# Mutating a nanobody against a starfish SRCR domain

The target was a scavenger receptor cysteine-rich (SRCR) domain from a protein of the starfish Patiria pectinifera.

Target sequence: LRLAGGRTPLEGRVEVFHDGQWGTVCDDGWDLLDAKVVCTQLGNYEALSAKCCANFGQGTGPILIDGLACNGNEDLIEDCRHEGWGSHNCQHYEDAGVVCT

Starting nanobody sequence: QVQLVESGGGLVQPGGSLRLSCVASGFTGSFPLDNWFRQAPGKEREFVAGVDWIRGITYYADSVKGRFTVSRDDAKNTVYLQMNSLKPEDTGVYYCKRKDGEDNRSLWGQGTQVTVSS

Folding the sequences together gives this model.
Amino acid sequence: LRLAGGRTPLEGRVEVFHDGQWGTVCDDGWDLLDAKVVCTQLGNYEALSAKCCANFGQGTGPILIDGLACNGNEDLIEDCRHEGWGSHNCQHYEDAGVVCT
Amino acid sequence: QVQLVESGGGLVQPGGSLRLSCVASGFTGSFPLDNWFRQAPGKEREFVAGVDWIRGITYYADSVKGRFTVSRDDAKNTVYLQMNSLKPEDTGVYYCKRKDGEDNRSLWGQGTQVTVSS
């Protein structure tokens, strides 16, 4: 898990590592509960906001997650429900981002 | 309740043109992103065109570049796909997907059939 394209290390496009590749998360249904899991996983940070629409720029790897539906208490983003690795109806201008604090 | 309705499909000869419409009803927010997809019989749904309205950038699949154009009419809450120089391989059901800017929910229409044949 990493953040890319932000002005600080605590903000950016959410990228996940799966099967030897870095990829992005589609912003379909992307909300603050999802952001909370990401920020916690990064280093127990708080989630300030969930960003849609490639707010921090478009990624170039595969879109690995779509329809992420975290409860907010999961330890890892991959423990949240989603549409299946690499299953999506998205383009990279739909890449999800976060702002942690 | 928000609903998307596609229209404007039909039967057209190769080289012809169609304009598809996708109207949102029951919606008062904004759509920062719009996409068109299509699905031919027995094939997976594929990306056709999309627009990032926040930045004013349009995207087209290589197979439709130069022939298809996306536009919208905000007063009618409608996004359009203008399809020119149609080919038999453009045949399929066309779907719009619109991102709700308030909750990031993606909304889908029911599809409209486009058939290009002589």

The site lay mostly in loops. It included the target's acidic Asp27, Asp28 and Glu94, with Cys53 and Tyr93 offering nonpolar surface. Residues are numbered sequentially along each chain, without an antibody numbering scheme.

All structures and outcomes were predicted by modelling the interface, and none was measured. Each candidate carried mutations in the nanobody and was compared with the parent sequence, the best design up to that point.

## Ser106→Asp

Ser106→Asp ranked far worse. The CDR3 serine had hydrogen-bonded to target Asp28, whereas the candidate had no reliable pose. A carboxylate beside this acidic residue was probably repelled.

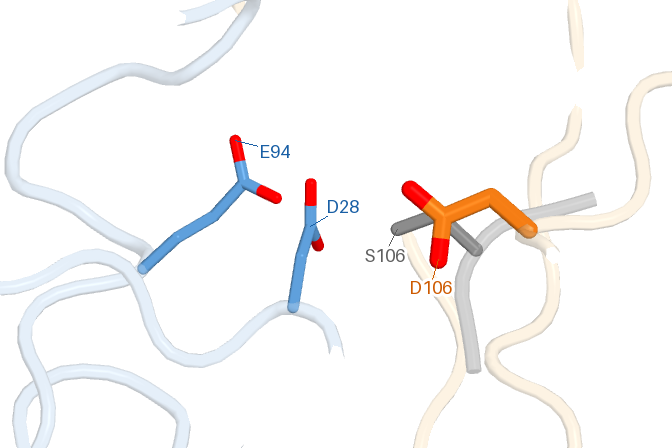
Ser106→Asp with target Asp28 and Glu94, showing the old side chain in gray, the new in orange and target residues in blue. Only one of the repeated predictions is pictured each time, with dashes for its possible hydrogen bonds; the text counts only contacts that most of the models share.

## Leu33→Ile, Asp34→Lys, Gly50→Tyr and Ser106→Lys

Together, Leu33→Ile, Asp34→Lys, Gly50→Tyr and Ser106→Lys came out far behind in the prediction. Leu33 had rested on target Cys53, Tyr93 and Glu94, Asp34 and Gly50 had grazed target Tyr93, and Ser106 had bonded to target Asp28. No dependable complex emerged, and no mutation could be singled out.

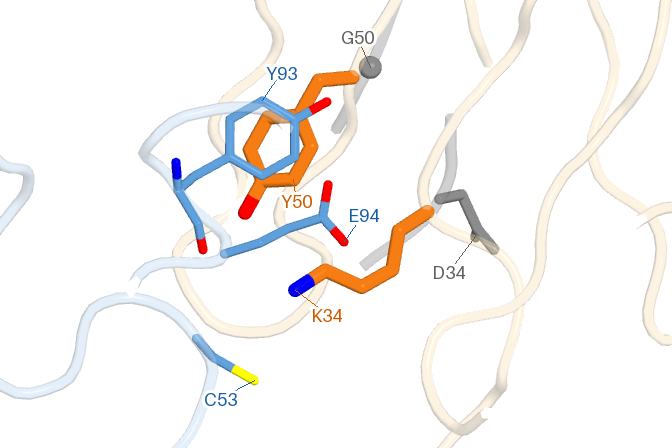
Gly50→Tyr and Asp34→Lys, overlaid on the earlier pose, with target Cys53, Tyr93 and Glu94.

## Asn35→Tyr

With Asn35→Tyr, the modelled interaction became much weaker. The CDR1 asparagine had both hydrogen-bonded to and lain against target Tyr93. The candidate's placement was uncertain, suggesting that a large ring did not fit there.

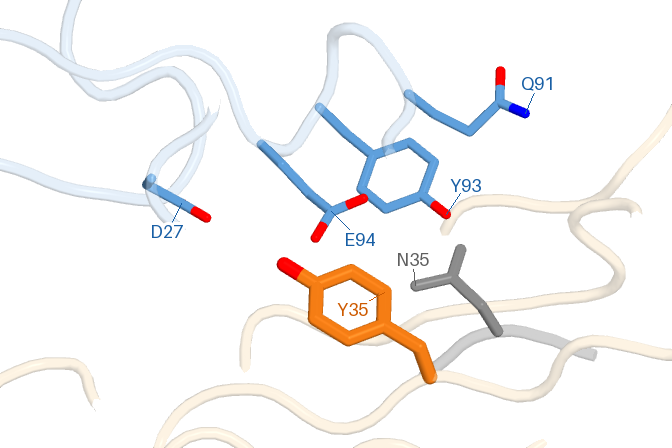
Asn35→Tyr with target Gln91, Tyr93 and Glu94.

## Leu33→Val

Leu33→Val ranked better and became the parent sequence. Valine kept leucine's CDR1 contacts with target Cys53, Tyr93 and Glu94. New hydrogen bonds joined binder Asn35 to target Glu94 and binder Lys97 to target Asn89, so the shorter side chain may have let the surfaces settle closer.

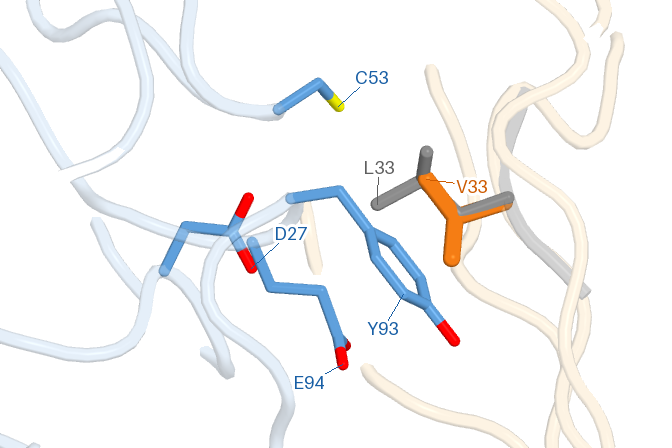
Leu33→Val with target Cys53, Tyr93 and Glu94.

## Val33→Ala

Val33→Ala was far inferior by the score and could not be positioned with confidence. A lone methyl group was probably too small to fill the space that valine had occupied against target Cys53, Tyr93 and Glu94.

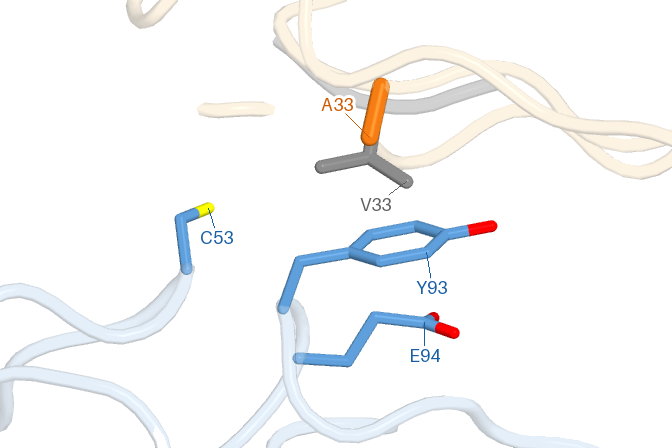
Val33→Ala, overlaid on the earlier pose, with target Cys53, Tyr93 and Glu94.

## Asn104→Tyr and Ser106→Val

Asn104→Tyr with Ser106→Val came out ahead in the prediction, and both CDR3 mutations were carried forward. Tyrosine preserved the main-chain hydrogen bond with target Gly29 and the contact with Cys52. It traded a bond to the target's Trp30 backbone for one to Ala50's, and spread over Trp30 and Lys51. Valine leaned on target Asp28 instead of hydrogen-bonding to it. Broader packing plausibly helped, although neither mutation was tested alone.

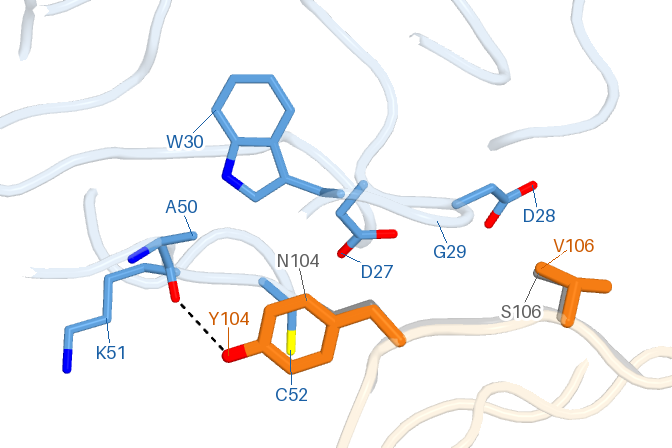
Asn104→Tyr and Ser106→Val with target Asp28, Gly29, Trp30, Ala50, Lys51 and Cys52.

## Arg55→Leu

Arg55→Leu was expected to give a much weaker binder. The CDR2 arginine had hydrogen-bonded to the backbone of target Cys53 and Ala54, which leucine's side chain cannot do. Leucine found no lasting partner in this setting, and binder Asn35 and Ile54 lost their packing against target Tyr93 and Cys53, respectively.

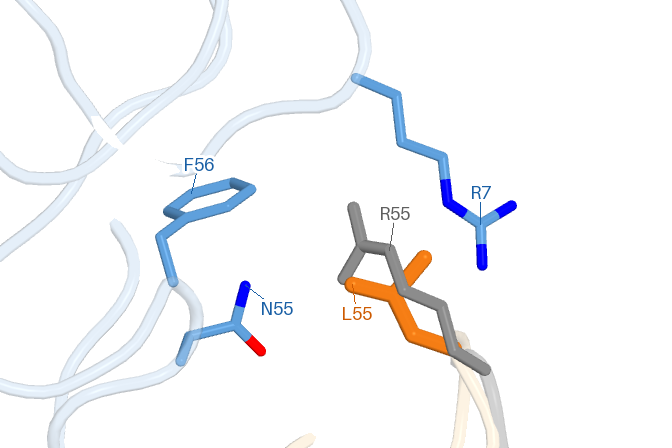
Arg55→Leu, with the old binder overlaid on the new pose, and target Arg7, Asn55 and Phe56.

## Asn35→His, Asp52→Thr, Ile54→Glu and Arg105→Glu

The combination of Asn35→His, Asp52→Thr, Ile54→Glu and Arg105→Glu ranked far worse, with no trustworthy pose. Previously, Asn35 had bonded to target Tyr93 and Glu94, Asp52 had touched Tyr93, Ile54 had covered Cys53, and Arg105 had skimmed Gly29. Added negative charge near an acidic site was one possible cause.

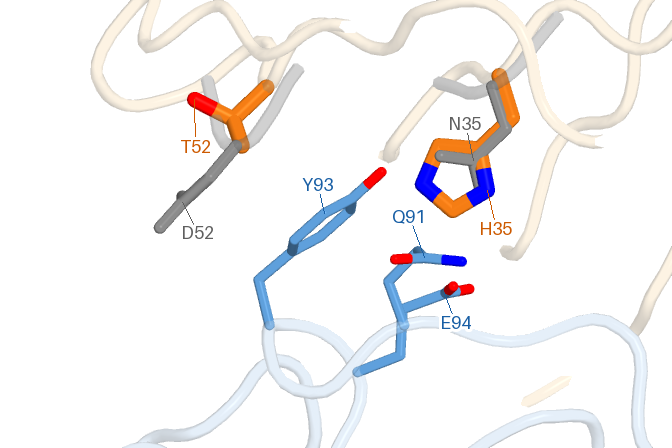
Asn35→His and Asp52→Thr, overlaid on the earlier pose, with target Gln91, Tyr93 and Glu94.

## Ile57→Lys

Ile57→Lys left the ranking about level and was not kept. Neither side chain at this CDR2 position engaged the target consistently, which probably explained the indifference.

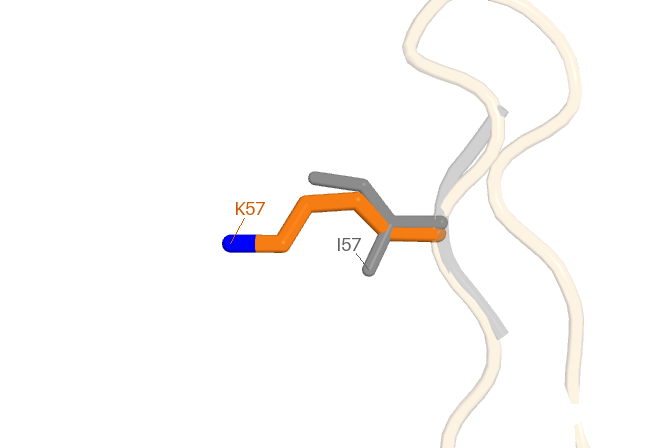
Ile57→Lys, with no target residue close enough to be drawn.

## Asp52→Ser, Trp53→Val, Ile54→Val and Arg55→Leu

With Asp52→Ser, Trp53→Val, Ile54→Val and Arg55→Leu, the modelled interaction grew stronger, and this candidate became the parent sequence. Ser52 stayed against target Tyr93 and Val54 against target Cys53, while position 53 still lacked a stable contact. Leu55 gave up arginine's backbone bonds and settled on target Gln58 and Tyr93.

Binder Ile57 now reached target Tyr93. Binder Tyr59 gained packing on target Gln91 but lost its bond to Gln58, and framework Trp108 left target Asn89. Since Arg55→Leu alone had ranked far worse, the smaller neighbours may have allowed the loop to bring leucine onto the target.

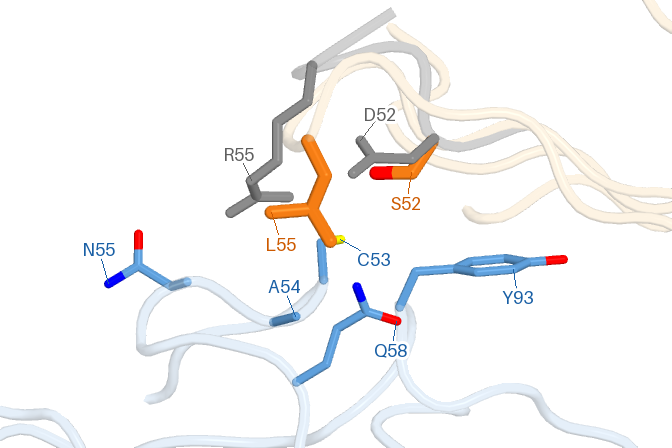
Arg55→Leu and Asp52→Ser with target Cys53, Ala54, Gln58 and Tyr93.

## Leu55→Ser and Asp103→Glu

Leu55→Ser with Asp103→Glu fell far behind in the prediction. Serine lost leucine's hold on target Gln58 and Tyr93, whereas either acid at position 103 only brushed target Trp30. The lost nonpolar packing was therefore the likelier cause.

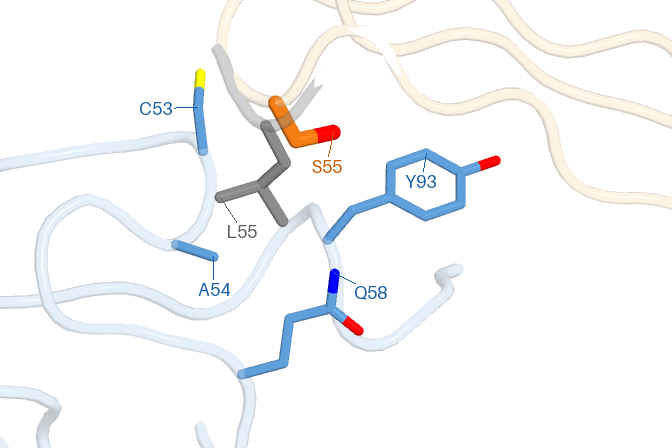
Leu55→Ser with target Cys53, Ala54, Gln58 and Tyr93.

## Asn35→Gly, Leu55→Met, Lys99→Glu and Tyr104→Thr

The candidate bearing Asn35→Gly, Leu55→Met, Lys99→Glu and Tyr104→Thr was far inferior by the score and had no credible pose. Lys99 had formed salt bridges with target Asp27, Asp28 and Glu94, so reversing its charge probably brought repulsion. Asn35's hydrogen bonds and the packing of Leu55 and Tyr104 were also at stake, leaving the cause unresolved.

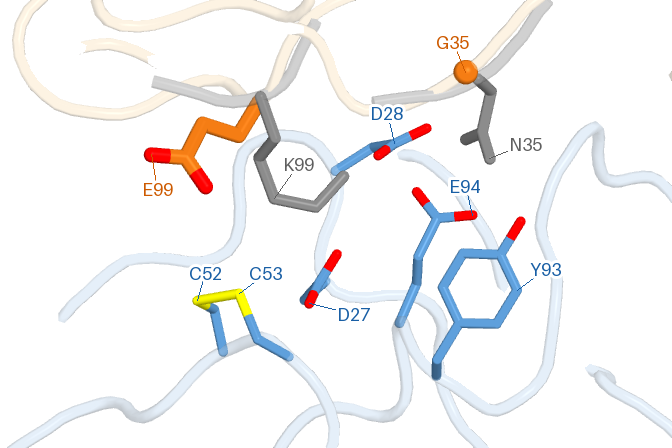
Lys99→Glu and Asn35→Gly, overlaid on the earlier pose, with target Asp27, Asp28, Tyr93 and Glu94.

## Ile57→Tyr and Asp103→Glu

Ile57→Tyr with Asp103→Glu ranked worse. Isoleucine by now lay against target Tyr93, a contact that tyrosine did not maintain, and binder Tyr59 slipped off target Gln91. Position 103 again stayed at the fringe of target Trp30, so the penalty more plausibly arose in CDR2.

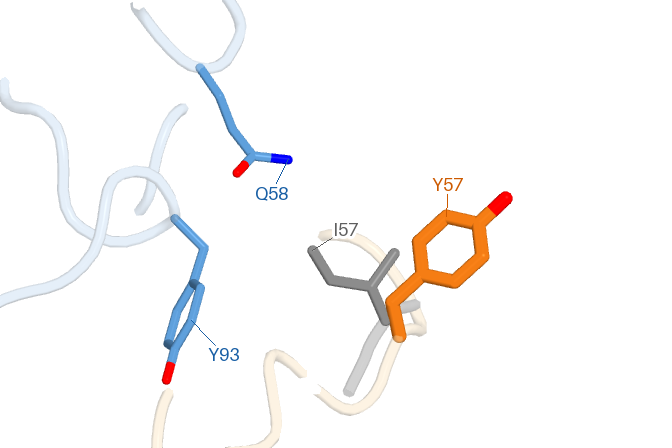
Ile57→Tyr with target Gln58 and Tyr93.

## Pro32→Ala, Val51→Thr, Tyr59→Trp and Tyr104→Arg

Pro32→Ala, Val51→Thr, Tyr59→Trp and Tyr104→Arg together gave a much weaker predicted binder. Ala32 scarcely reached target Cys53, on which proline had rested, and binder Val33 lost that contact too. Position 51 remained marginal, and Trp59 kept target Tyr93 but not Gln91.

Arg104 retained target Gly29, Trp30 and Cys52 and added Asp27, but lost Ala50 and Lys51. Binder Lys97 and Lys99 also shifted their packing. The scattered losses seemingly outweighed the gains.

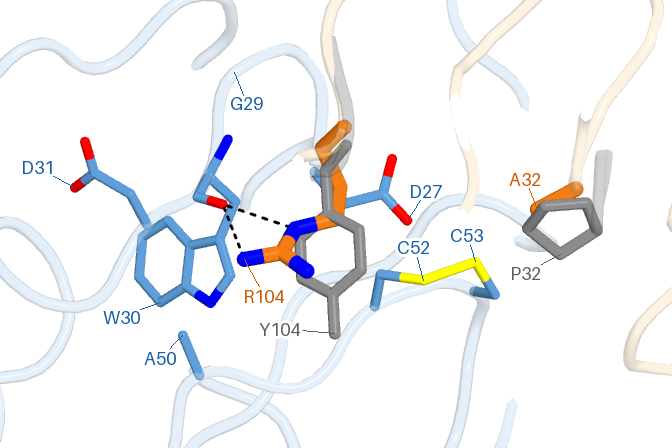
Tyr104→Arg and Pro32→Ala with target Asp27, Gly29, Trp30, Ala50, Cys52 and Cys53.

## Lys97→Asn

Lys97→Asn made the modelled interaction far weaker and the pose unreliable. This CDR3 lysine had formed salt bridges with target Asp28 and Glu94 and hydrogen-bonded to Asn89. Short, neutral asparagine presumably lacked the charge and reach to replace it.

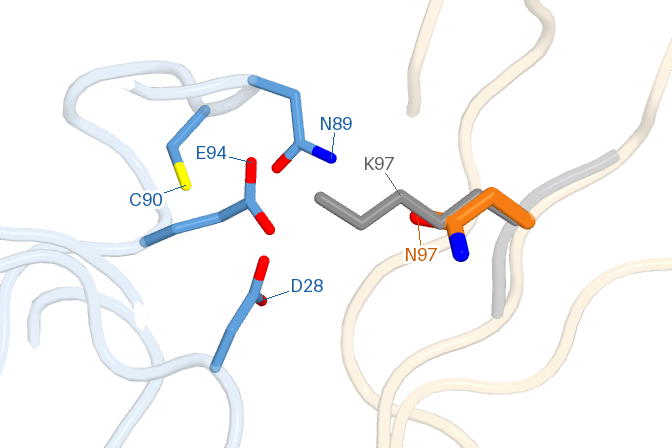
Lys97→Asn, overlaid on the earlier pose, with target Asp28, Asn89 and Glu94.

## Gly50→Asn

Gly50→Asn came out far behind in the prediction, without a convincing complex. The CDR2 glycine had only grazed target Tyr93, so lost contacts explained little. There may have been no room for a side chain.

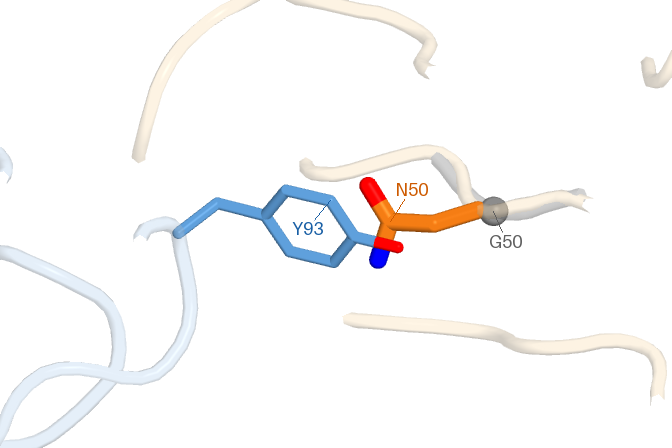
Gly50→Asn, overlaid on the earlier pose, with target Tyr93.

## Pro32→Ser and Gly50→Phe

Pro32→Ser with Gly50→Phe ranked far worse and could not be placed reliably. Serine removed the ring that had met target Cys53, while phenylalanine added bulk near target Tyr93. Crowding would fit every replacement of Gly50, although either mutation could have contributed here.

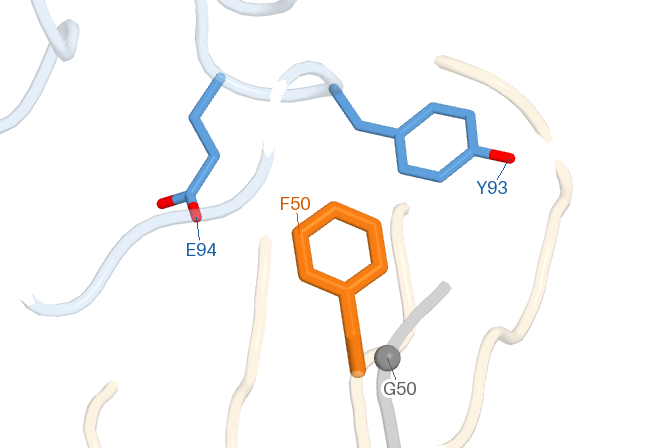
Gly50→Phe with target Tyr93 and Glu94.

## Leu55→Ile

Leu55→Ile was roughly equal by the score, and leucine stayed. Isoleucine preserved the packing on target Gln58 and Tyr93 and added Ala54. Either branched nonpolar side chain apparently suited the remodelled loop.

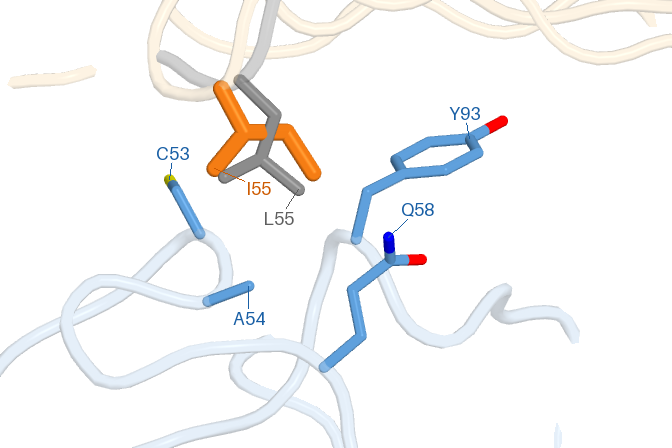
Leu55→Ile with target Ala54, Gln58 and Tyr93.

## Asn35→Leu, Ile57→Tyr, Tyr59→Glu and Tyr104→Ile

Combining Asn35→Leu, Ile57→Tyr, Tyr59→Glu and Tyr104→Ile was expected to weaken binding greatly, and no dependable pose remained. Asn35, Ile57 and Tyr59 had all engaged target Tyr93, while Tyr104 had covered target Trp30, Lys51 and Cys52. Disturbing both patches was probably too much, but individual effects could not be separated.

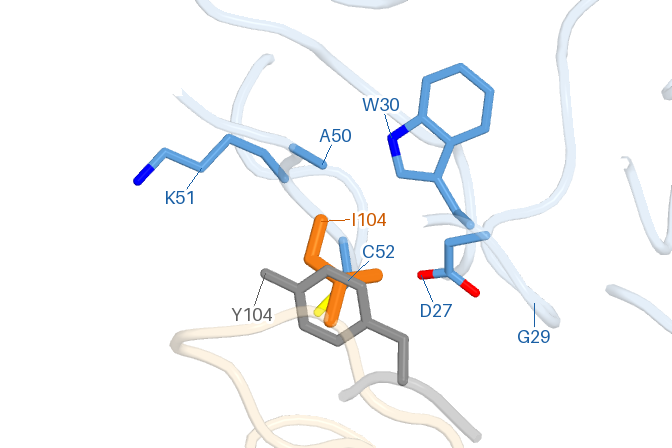
Tyr104→Ile with target Gly29, Trp30, Ala50, Lys51 and Cys52.

## The best design and the target's preferences

The best design carried Leu33→Val, Asp52→Ser, Trp53→Val, Ile54→Val, Arg55→Leu, Asn104→Tyr and Ser106→Val. It ranked far better than the starting nanobody, and its interface was predicted with confidence.

Final sequence: QVQLVESGGGLVQPGGSLRLSCVASGFTGSFPVDNWFRQAPGKEREFVAGVSVVLGITYYADSVKGRFTVSRDDAKNTVYLQMNSLKPEDTGVYYCKRKDGEDYRVLWGQGTQVTVSS

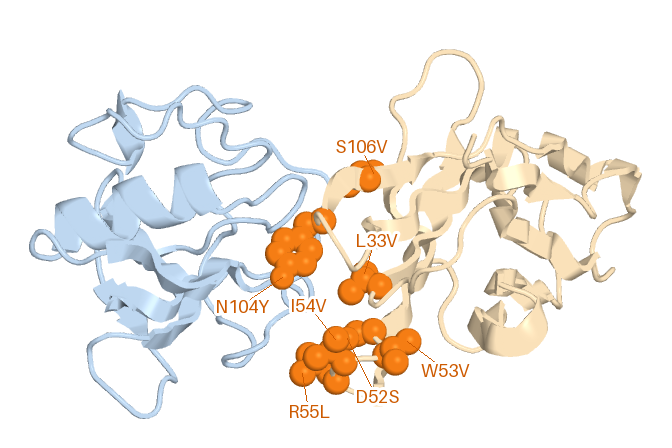
The whole final complex, with the target in pale blue, the binder in pale orange and side chains that differ from the start as orange spheres.

The predictions favored lysines at binder positions 97 and 99, facing the target's acidic Asp27, Asp28 and Glu94. Around target Cys53 and Tyr93, they favored a close fit: proline at binder position 32, valine at 33, hydrogen-bonding asparagine at 35 and glycine at 50. Leucine or isoleucine suited position 55 once its CDR2 neighbours were smaller, with Ile57 and Tyr59 completing the packing on target Tyr93. Binder Tyr104, introduced with Val106, covered target Trp30, Lys51 and Cys52.

The predictions disfavored acidic side chains facing the acidic patch, loss of the charge at binder position 97, bulk at 35 or 50, and very small residues at 33 or 55.